# A minibinder against an alcohol dehydrogenase GroES domain protein

A phenylalanine sits at the heart of the target site, among mostly helical, nonpolar residues bordered by charged and polar ones. The target is an alcohol dehydrogenase GroES domain protein from Gammaproteobacteria, and the binder is a three-helix protein of 65 residues. All structures and outcomes here are computed rather than measured, so real binding may differ.

Target sequence: MVDDVEPEAAALIEPFAISAHAVRRAAIQPGEQVLVVGAGPIGLGAAAIAKADGAQVVVADTSPARRDHVAQHLGLATLDPSDPQFTERLCAAFGGSLAQKVIDATGNQQAMNNTVNLIRHGGSIIFVGLFKGELQIPDPEFHKKETTMMGSRNATEEDFAKVGRLMAEGESDRRDDADPPLRFQVAG

Starting binder: SDEYLKKVFEKNKKDFMDFFGRHGKKEIIQEIVRVFAPEEEDKKFAMEAFKIFFEFYLEEKKRRQ

Structure prediction before any mutation:
Amino acid sequence: MVDDVEPEAAALIEPFAISAHAVRRAAIQPGEQVLVVGAGPIGLGAAAIAKADGAQVVVADTSPARRDHVAQHLGLATLDPSDPQFTERLCAAFGGSLAQKVIDATGNQQAMNNTVNLIRHGGSIIFVGLFKGELQIPDPEFHKKETTMMGSRNATEEDFAKVGRLMAEGESDRRDDADPPLRFQVAG
Amino acid sequence: SDEYLKKVFEKNKKDFMDFFGRHGKKEIIQEIVRVFAPEEEDKKFAMEAFKIFFEFYLEEKKRRQ
């Protein structure tokens, strides 16, 4: 048994669990062409797991630093979703077709509403990111593509904040800045 | 401590059992850890947590036999 693992190190594992759940819900198959939208911790975990499952993964994020991190550490293709040619570039990245599966880890209403435009016929969209509000789905495109949409369990901000407070307040083995939320985020 | 990690494992048991059943290789875990924890100190903590979860996976797998 490893007795020196700290609760703050475990905080890395909860975002991973969310990512693992999303990929399992998506039922990623070897060779599938998967777009992950958002390169925060949940999106990075989903991309890494989907890659391990043998998927062809493209990651989209508006941050150049996050895209560089993905390319450097996962060796995956990246795209900027704010690019006016984003959909064309996505199609080119997948050899002439749109994504078979889209995993949204942004929680951004505009990005989530656009996902129907990024999948091919019969494709699935998995929403992981937190979003307070309603989505606006283009019904003709949704029907035309015979789209599947599903939600995936996501750790709430309250759950993460609670763990961080407990680690900071009750931890007798407190590290210097071990608890800063950004410490466990991707470089970028 | 391990009690907290056990709670996380139990809360997410299906996902951890599925992941470790498909991807128990050290190289895959190291890649995931590198993505989440690029600083060497954080990487060590993350690797240790994954080792503990892998032990929980093995215990659960044995219990199910």

At the start, binder residues F16, F19, I32, F36 and F50 surround that phenylalanine, the target's own F16. The starting design is the first running best, and each mutant is made from the running best and compared with it.

## Mutant 1: N12T and I52Y

I'd call N12T with I52Y a heavy loser for predicted binding. Binder N12, in helix 1, rests against target A17, while I52 in helix 3 has no lasting contact. The mutant cannot be placed reliably on the target. A β-branched threonine may fit poorly in this helix, but the two effects cannot be separated. Neither change is kept.

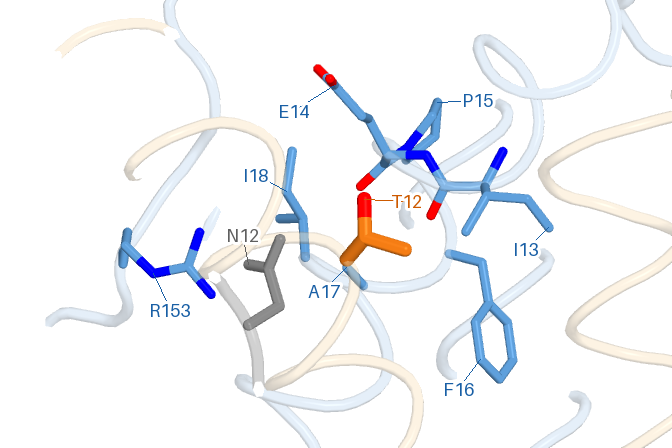
Close-up of N12T near target I13, F16 and A17, with the old side chain gray, the new one orange and target residues blue. The close-ups each come from a single predicted structure, whose polar contacts are dashed; the text goes by what most predictions agree on, which may be fewer bonds.

## Mutant 2: D15Y

Binding after D15Y is predicted to be far weaker. Binder D15, in helix 1, touches target A20 and H21, hydrogen bonds to H21 and forms a salt bridge with R24. With tyrosine, no dependable binding mode emerges. Losing the charge and adding a bulky ring probably both disturb this polar patch, and D15 stays.

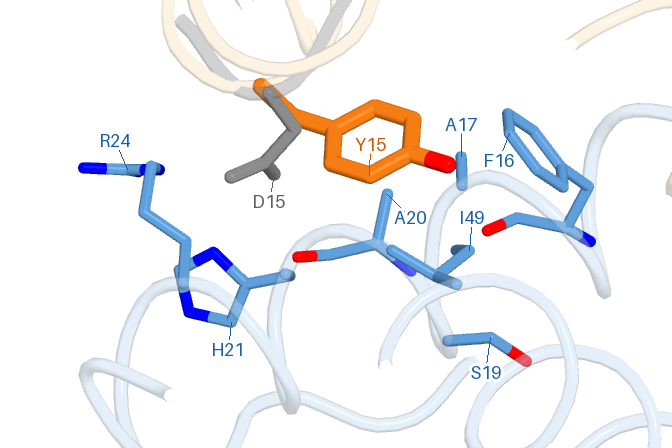
D15Y beside target A20, H21 and R24.

## Mutant 3: Y4E and K61L

With Y4E and K61L, the binder is expected to rank far below the running best. Binder Y4, early in helix 1, lies against target A10 and V163 and hydrogen bonds to E14. Binder K61 has no regular partner. The mutant's position is uncertain, but glutamate would remove the ring and could repel target E14. A contribution from K61L cannot be excluded, and both are dropped.

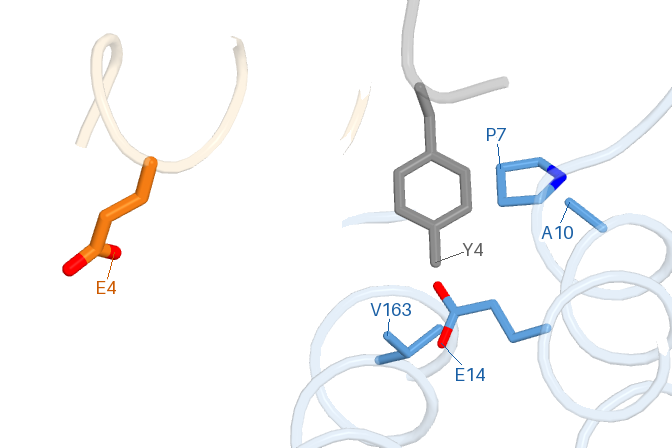
Y4E with target A10, E14 and V163.

## Mutant 4: D2Y and E55Y

For this binder, D2Y with E55Y is predicted to be roughly binding-neutral. Binder D2 only grazes target D3, and binder E55 makes no persistent contact. Neither tyrosine finds a steady partner, so the added rings appear to offer the interface nothing. The starting design remains the running best.

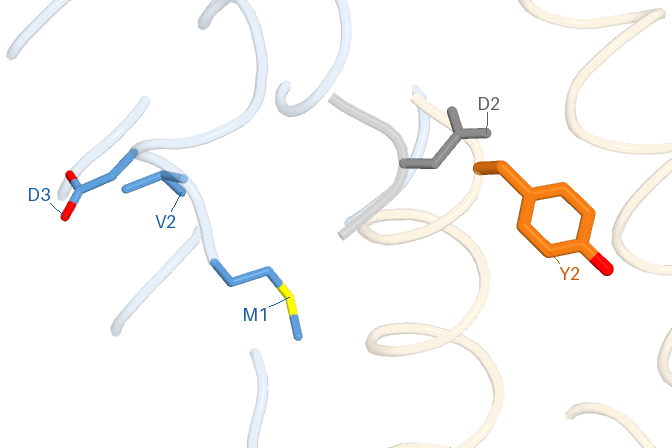
D2Y near target M1, V2 and D3.

## Mutant 5: D15N and E55K

With D15N and E55K, the modelled binder grips the target far worse. No trustworthy placement remains. Asparagine is about the size of aspartate and can still hydrogen bond, but it cannot form the salt bridge with target R24. That suggests charge matters at binder position 15, although the charge reversal at 55 could also contribute. Neither change is kept.

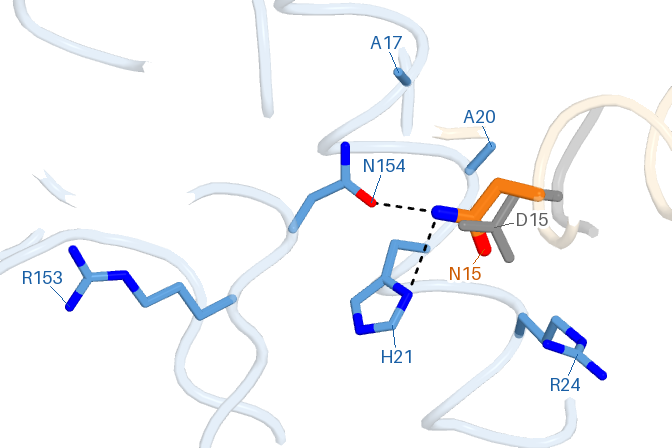
D15N with target H21, R24 and N154.

## Mutant 6: F53R

I'd call F53R a loser by a wide margin in predicted binding. Binder F53, in helix 3, covers target I13, and the arginine version has no well-defined place on the target. A charged, flexible side chain is probably a poor partner for that hydrocarbon surface. The change is dropped.

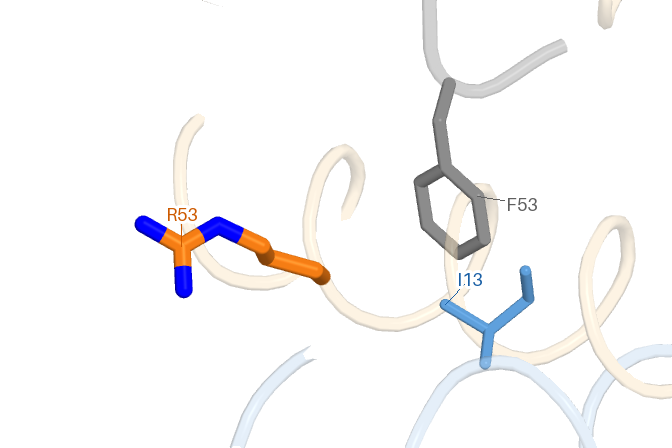
F53R next to target I13.

## Mutant 7: H23Y

Computed binding after H23Y is far weaker. Binder H23, late in helix 1, sits against target A52 and D53 and hydrogen bonds to D53. The mutant yields no reliable complex. Tyrosine can also donate a hydrogen bond, but its hydroxyl lies farther from the backbone and may overshoot the partner. H23 stays.

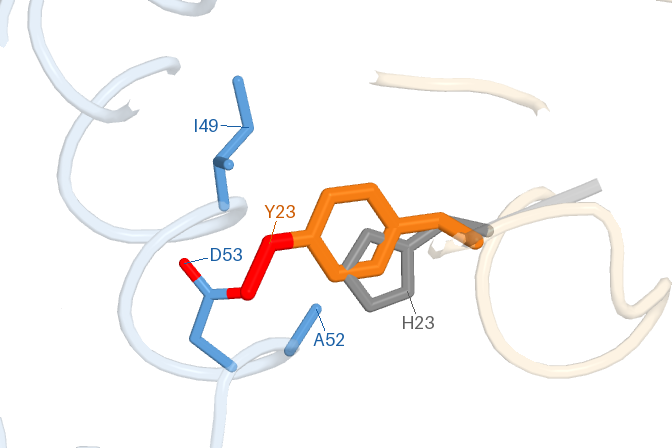
H23Y beside target I49, A52 and D53.

## Mutant 8: D15F

With D15F, the binder's predicted rank falls far below the running best. Its placement is again unresolved. Phenylalanine can replace neither the hydrogen bond to target H21 nor the salt bridge to R24. Taken with the tyrosine result, this suggests that aromatic bulk is no substitute for the carboxylate, so D15 stays.

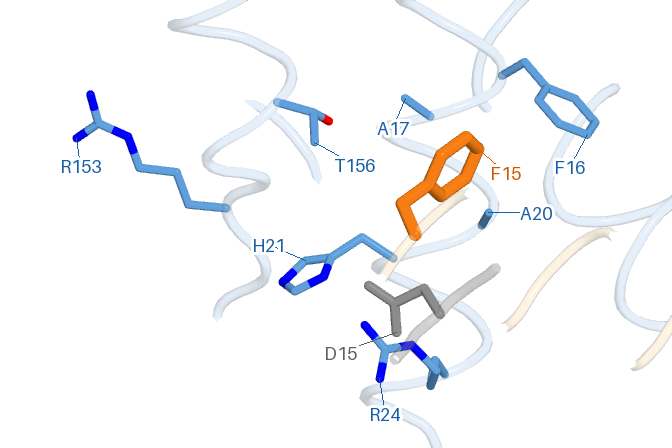
D15F among target A17, A20, H21 and R24.

## Mutant 9: F36L

For this binder, F36L is predicted to help binding greatly. Binder F36, in helix 2, contacts target F16, P41 and G45. Leucine keeps F16 and P41 and exchanges G45 for L44. The binder shifts on the target, and its K11 now reaches target D159.

The smaller, more adaptable side chain may let the whole bundle settle better, which would explain a new contact so far along the chain. F36L is carried forward into the running best.

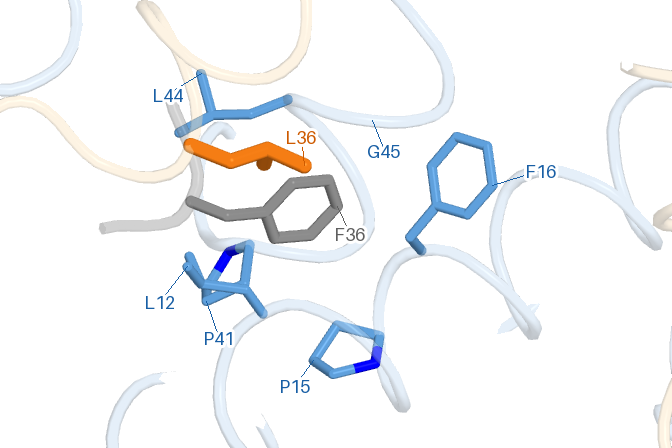
F36L with target F16, P41, L44 and G45.

## Mutant 10: A46L and F53L

With A46L and F53L, this binder is expected to grip the target better. Both lie in helix 3. Binder A46 only brushes target L12, whereas leucine reaches across L12 and I13. Binder L53 retains the contact with target I13, and the binder shifts again.

Extra nonpolar packing at position 46 is a plausible cause, but neither change is tested alone. Both join F36L in the running best.

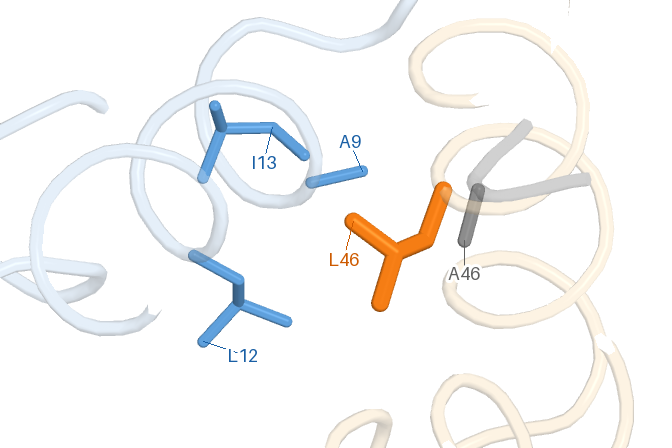
A46L near target A9, L12 and I13.

## Mutant 11: I28F

I'd call I28F a heavy loser in computed binding. Binder I28, in helix 2, leans on target A52. With phenylalanine, the binder adopts a different orientation in which position 28 has no stable contact. The ring may be too large for the original arrangement. I28 stays.

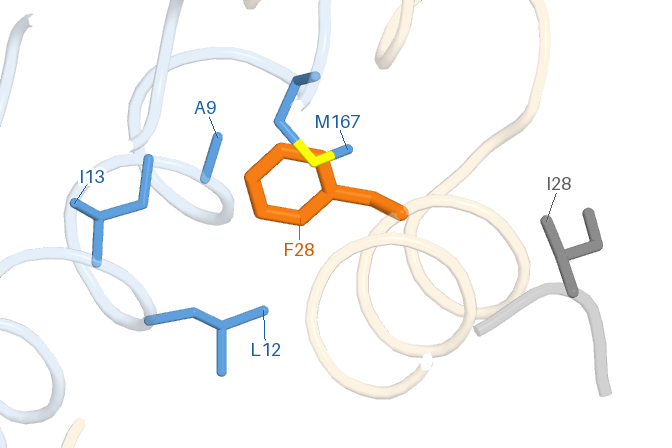
I28F shown with target A9, L12, I13 and M167.

## Mutant 12: K11E

Binding after K11E is expected to be far weaker. In the running best, K11 in helix 1 forms a salt bridge with target D159. Glutamate loses that partner and probably repels it. As the binder shifts, its N12 loses a hydrogen bond to target N154 and its E31 leaves target L74, so the effect spreads beyond the changed residue. K11 stays.

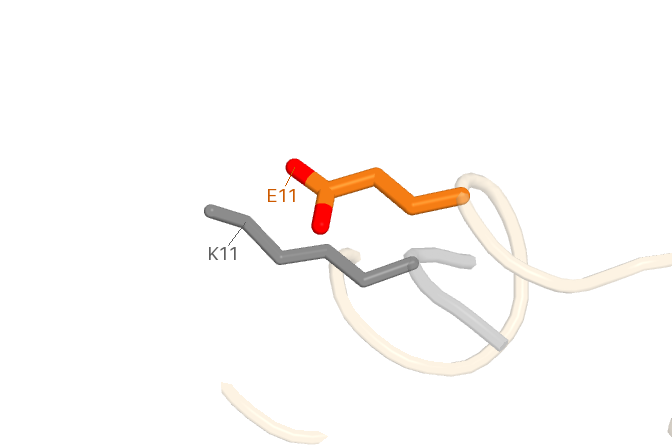
Close-up of the binder change K11E.

## Mutant 13: Y4E and E31D

With Y4E and E31D, the modelled binder ranks far below the running best. Beforehand, binder Y4 touches target A10, while binder E31 in helix 2 lies along target K51 and L74 and forms a salt bridge with K51. The mutant sits differently, with neither new residue holding a contact.

Aspartate keeps the charge but may lack the reach, and position 4 loses its ring. Either could be responsible, and both changes are dropped.

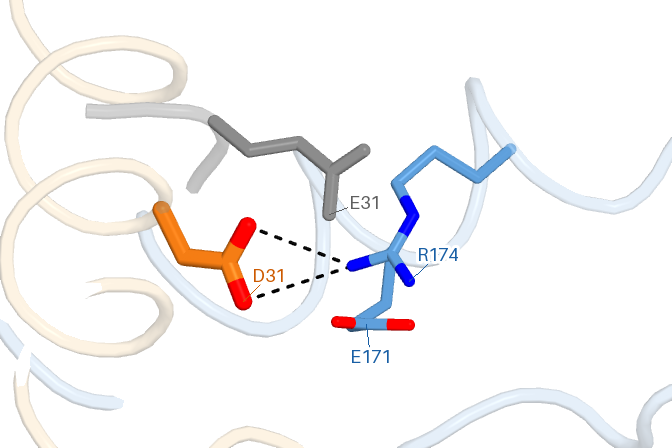
E31D shown with target E171 and R174.

## Mutant 14: L5P

For this binder, L5P is predicted to hinder binding severely. Binder L5 only skims target I13, so contacts alone do not explain why the mutant finds no convincing position. Proline lacks a backbone amide hydrogen and may distort the start of helix 1. L5 stays.

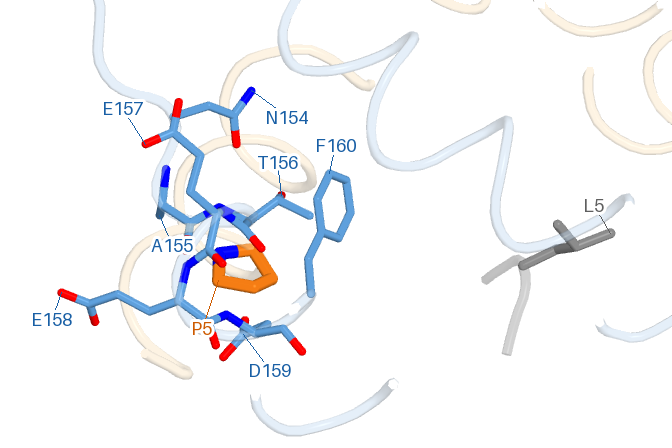
L5P shown with target N154, T156 and D159.

## Mutant 15: D15Y and V35I

With D15Y and V35I, the binder's computed grip is far worse. No dependable complex results. Binder V35, in helix 2, normally nestles against target L44, H73 and L74 and makes a backbone hydrogen bond to H69, while binder D15 holds target H21 and R24. D15Y alone is already damaging in the starting design, so this says little about isoleucine at 35. Neither change is kept.

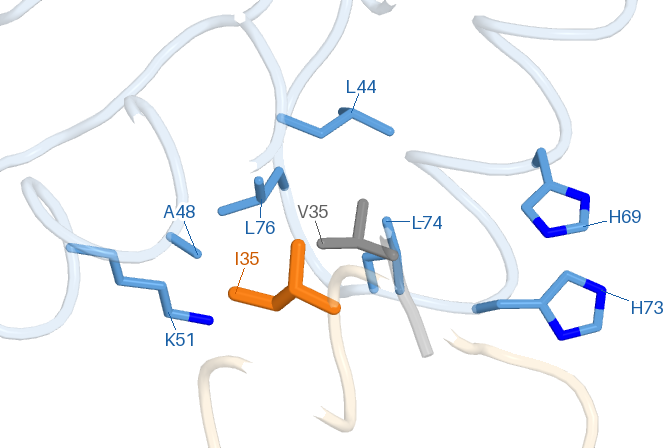
V35I among target L44, H69, H73 and L74.

## Mutant 16: K14E and F45E

I'd call K14E with F45E a winner for predicted binding. Binder F45, in helix 3, touches target V5. Glutamate instead lies against target A9 and A10 and hydrogen bonds to the A10 backbone. In helix 1, binder K14 rests on target R24, which its replacement hardly reaches. Binder F16 also gains contact with target I13.

Target A10 is near the start of a helix, where free backbone amides suit a carboxylate. K14E may also ease repulsion from target R24. The credit cannot be divided, and both changes are carried forward.

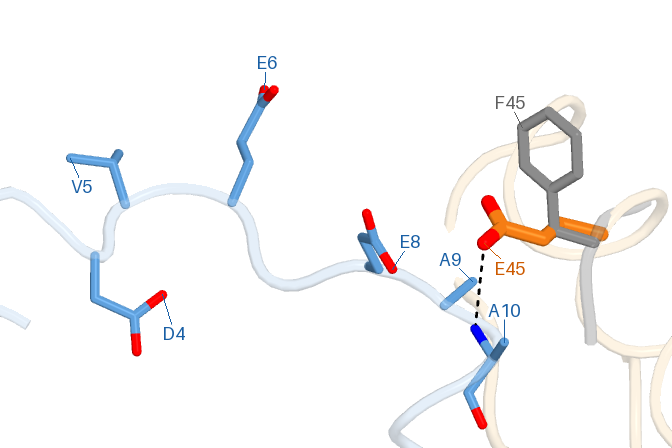
F45E near target V5, A9 and A10.

## Mutant 17: D15W and F50E

Predicted binding after D15W and F50E is far weaker. The mutant cannot be positioned with confidence. Tryptophan removes the carboxylate that pairs with target H21 and R24. In helix 3, glutamate puts a charge where binder F50 covers target I13 and F16. Either change might be enough, and neither is kept.

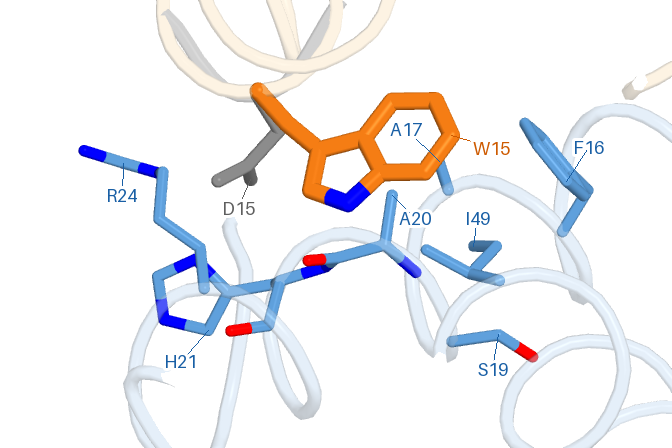
D15W beside target A20, H21 and R24.

## The final design

The best design overall is mutant 16, which carries K14E, F36L, F45E, A46L and F53L. It is predicted to bind far better than the start, and its interface is modelled with confidence.

Final binder: SDEYLKKVFEKNKEDFMDFFGRHGKKEIIQEIVRVLAPEEEDKKELMEAFKILFEFYLEEKKRRQ

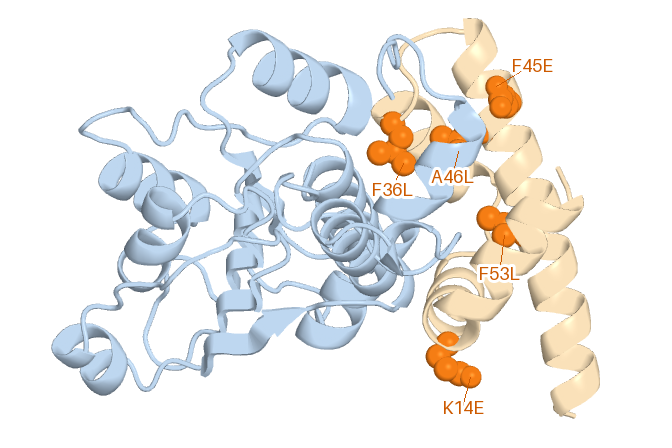
The whole final complex, with the target pale blue, the binder pale orange and side chains that differ from the start as orange spheres.

## What this target wants

The predictions favor a nonpolar center with carefully sized side chains. Binder F16, F19, I32, L36 and F50 enclose target F16, while binder L46, A49 and L53 help cover target I13. Leucine does much better than phenylalanine at 36, and leucines at 46 and 53 help as a pair. Isoleucine suits position 28, beside target A52.

Around that center, they favor matched polar partners. These are aspartate at binder position 15 for target H21 and R24, lysine at 11 for target D159, and histidine at 23 for target D53. Glutamates at 14 and 45 help together, the latter meeting the backbone of target A10. Binder Y4, N12, E31 and V35 also carry contacts, though they are only ever changed alongside another residue.

The predictions argue against aromatic rings at 15, phenylalanine at 28, tyrosine at 23, an acid at 11, arginine at 53 and proline early in helix 1. Tyrosines at 2 and 55, off the main interface, bring no expected gain.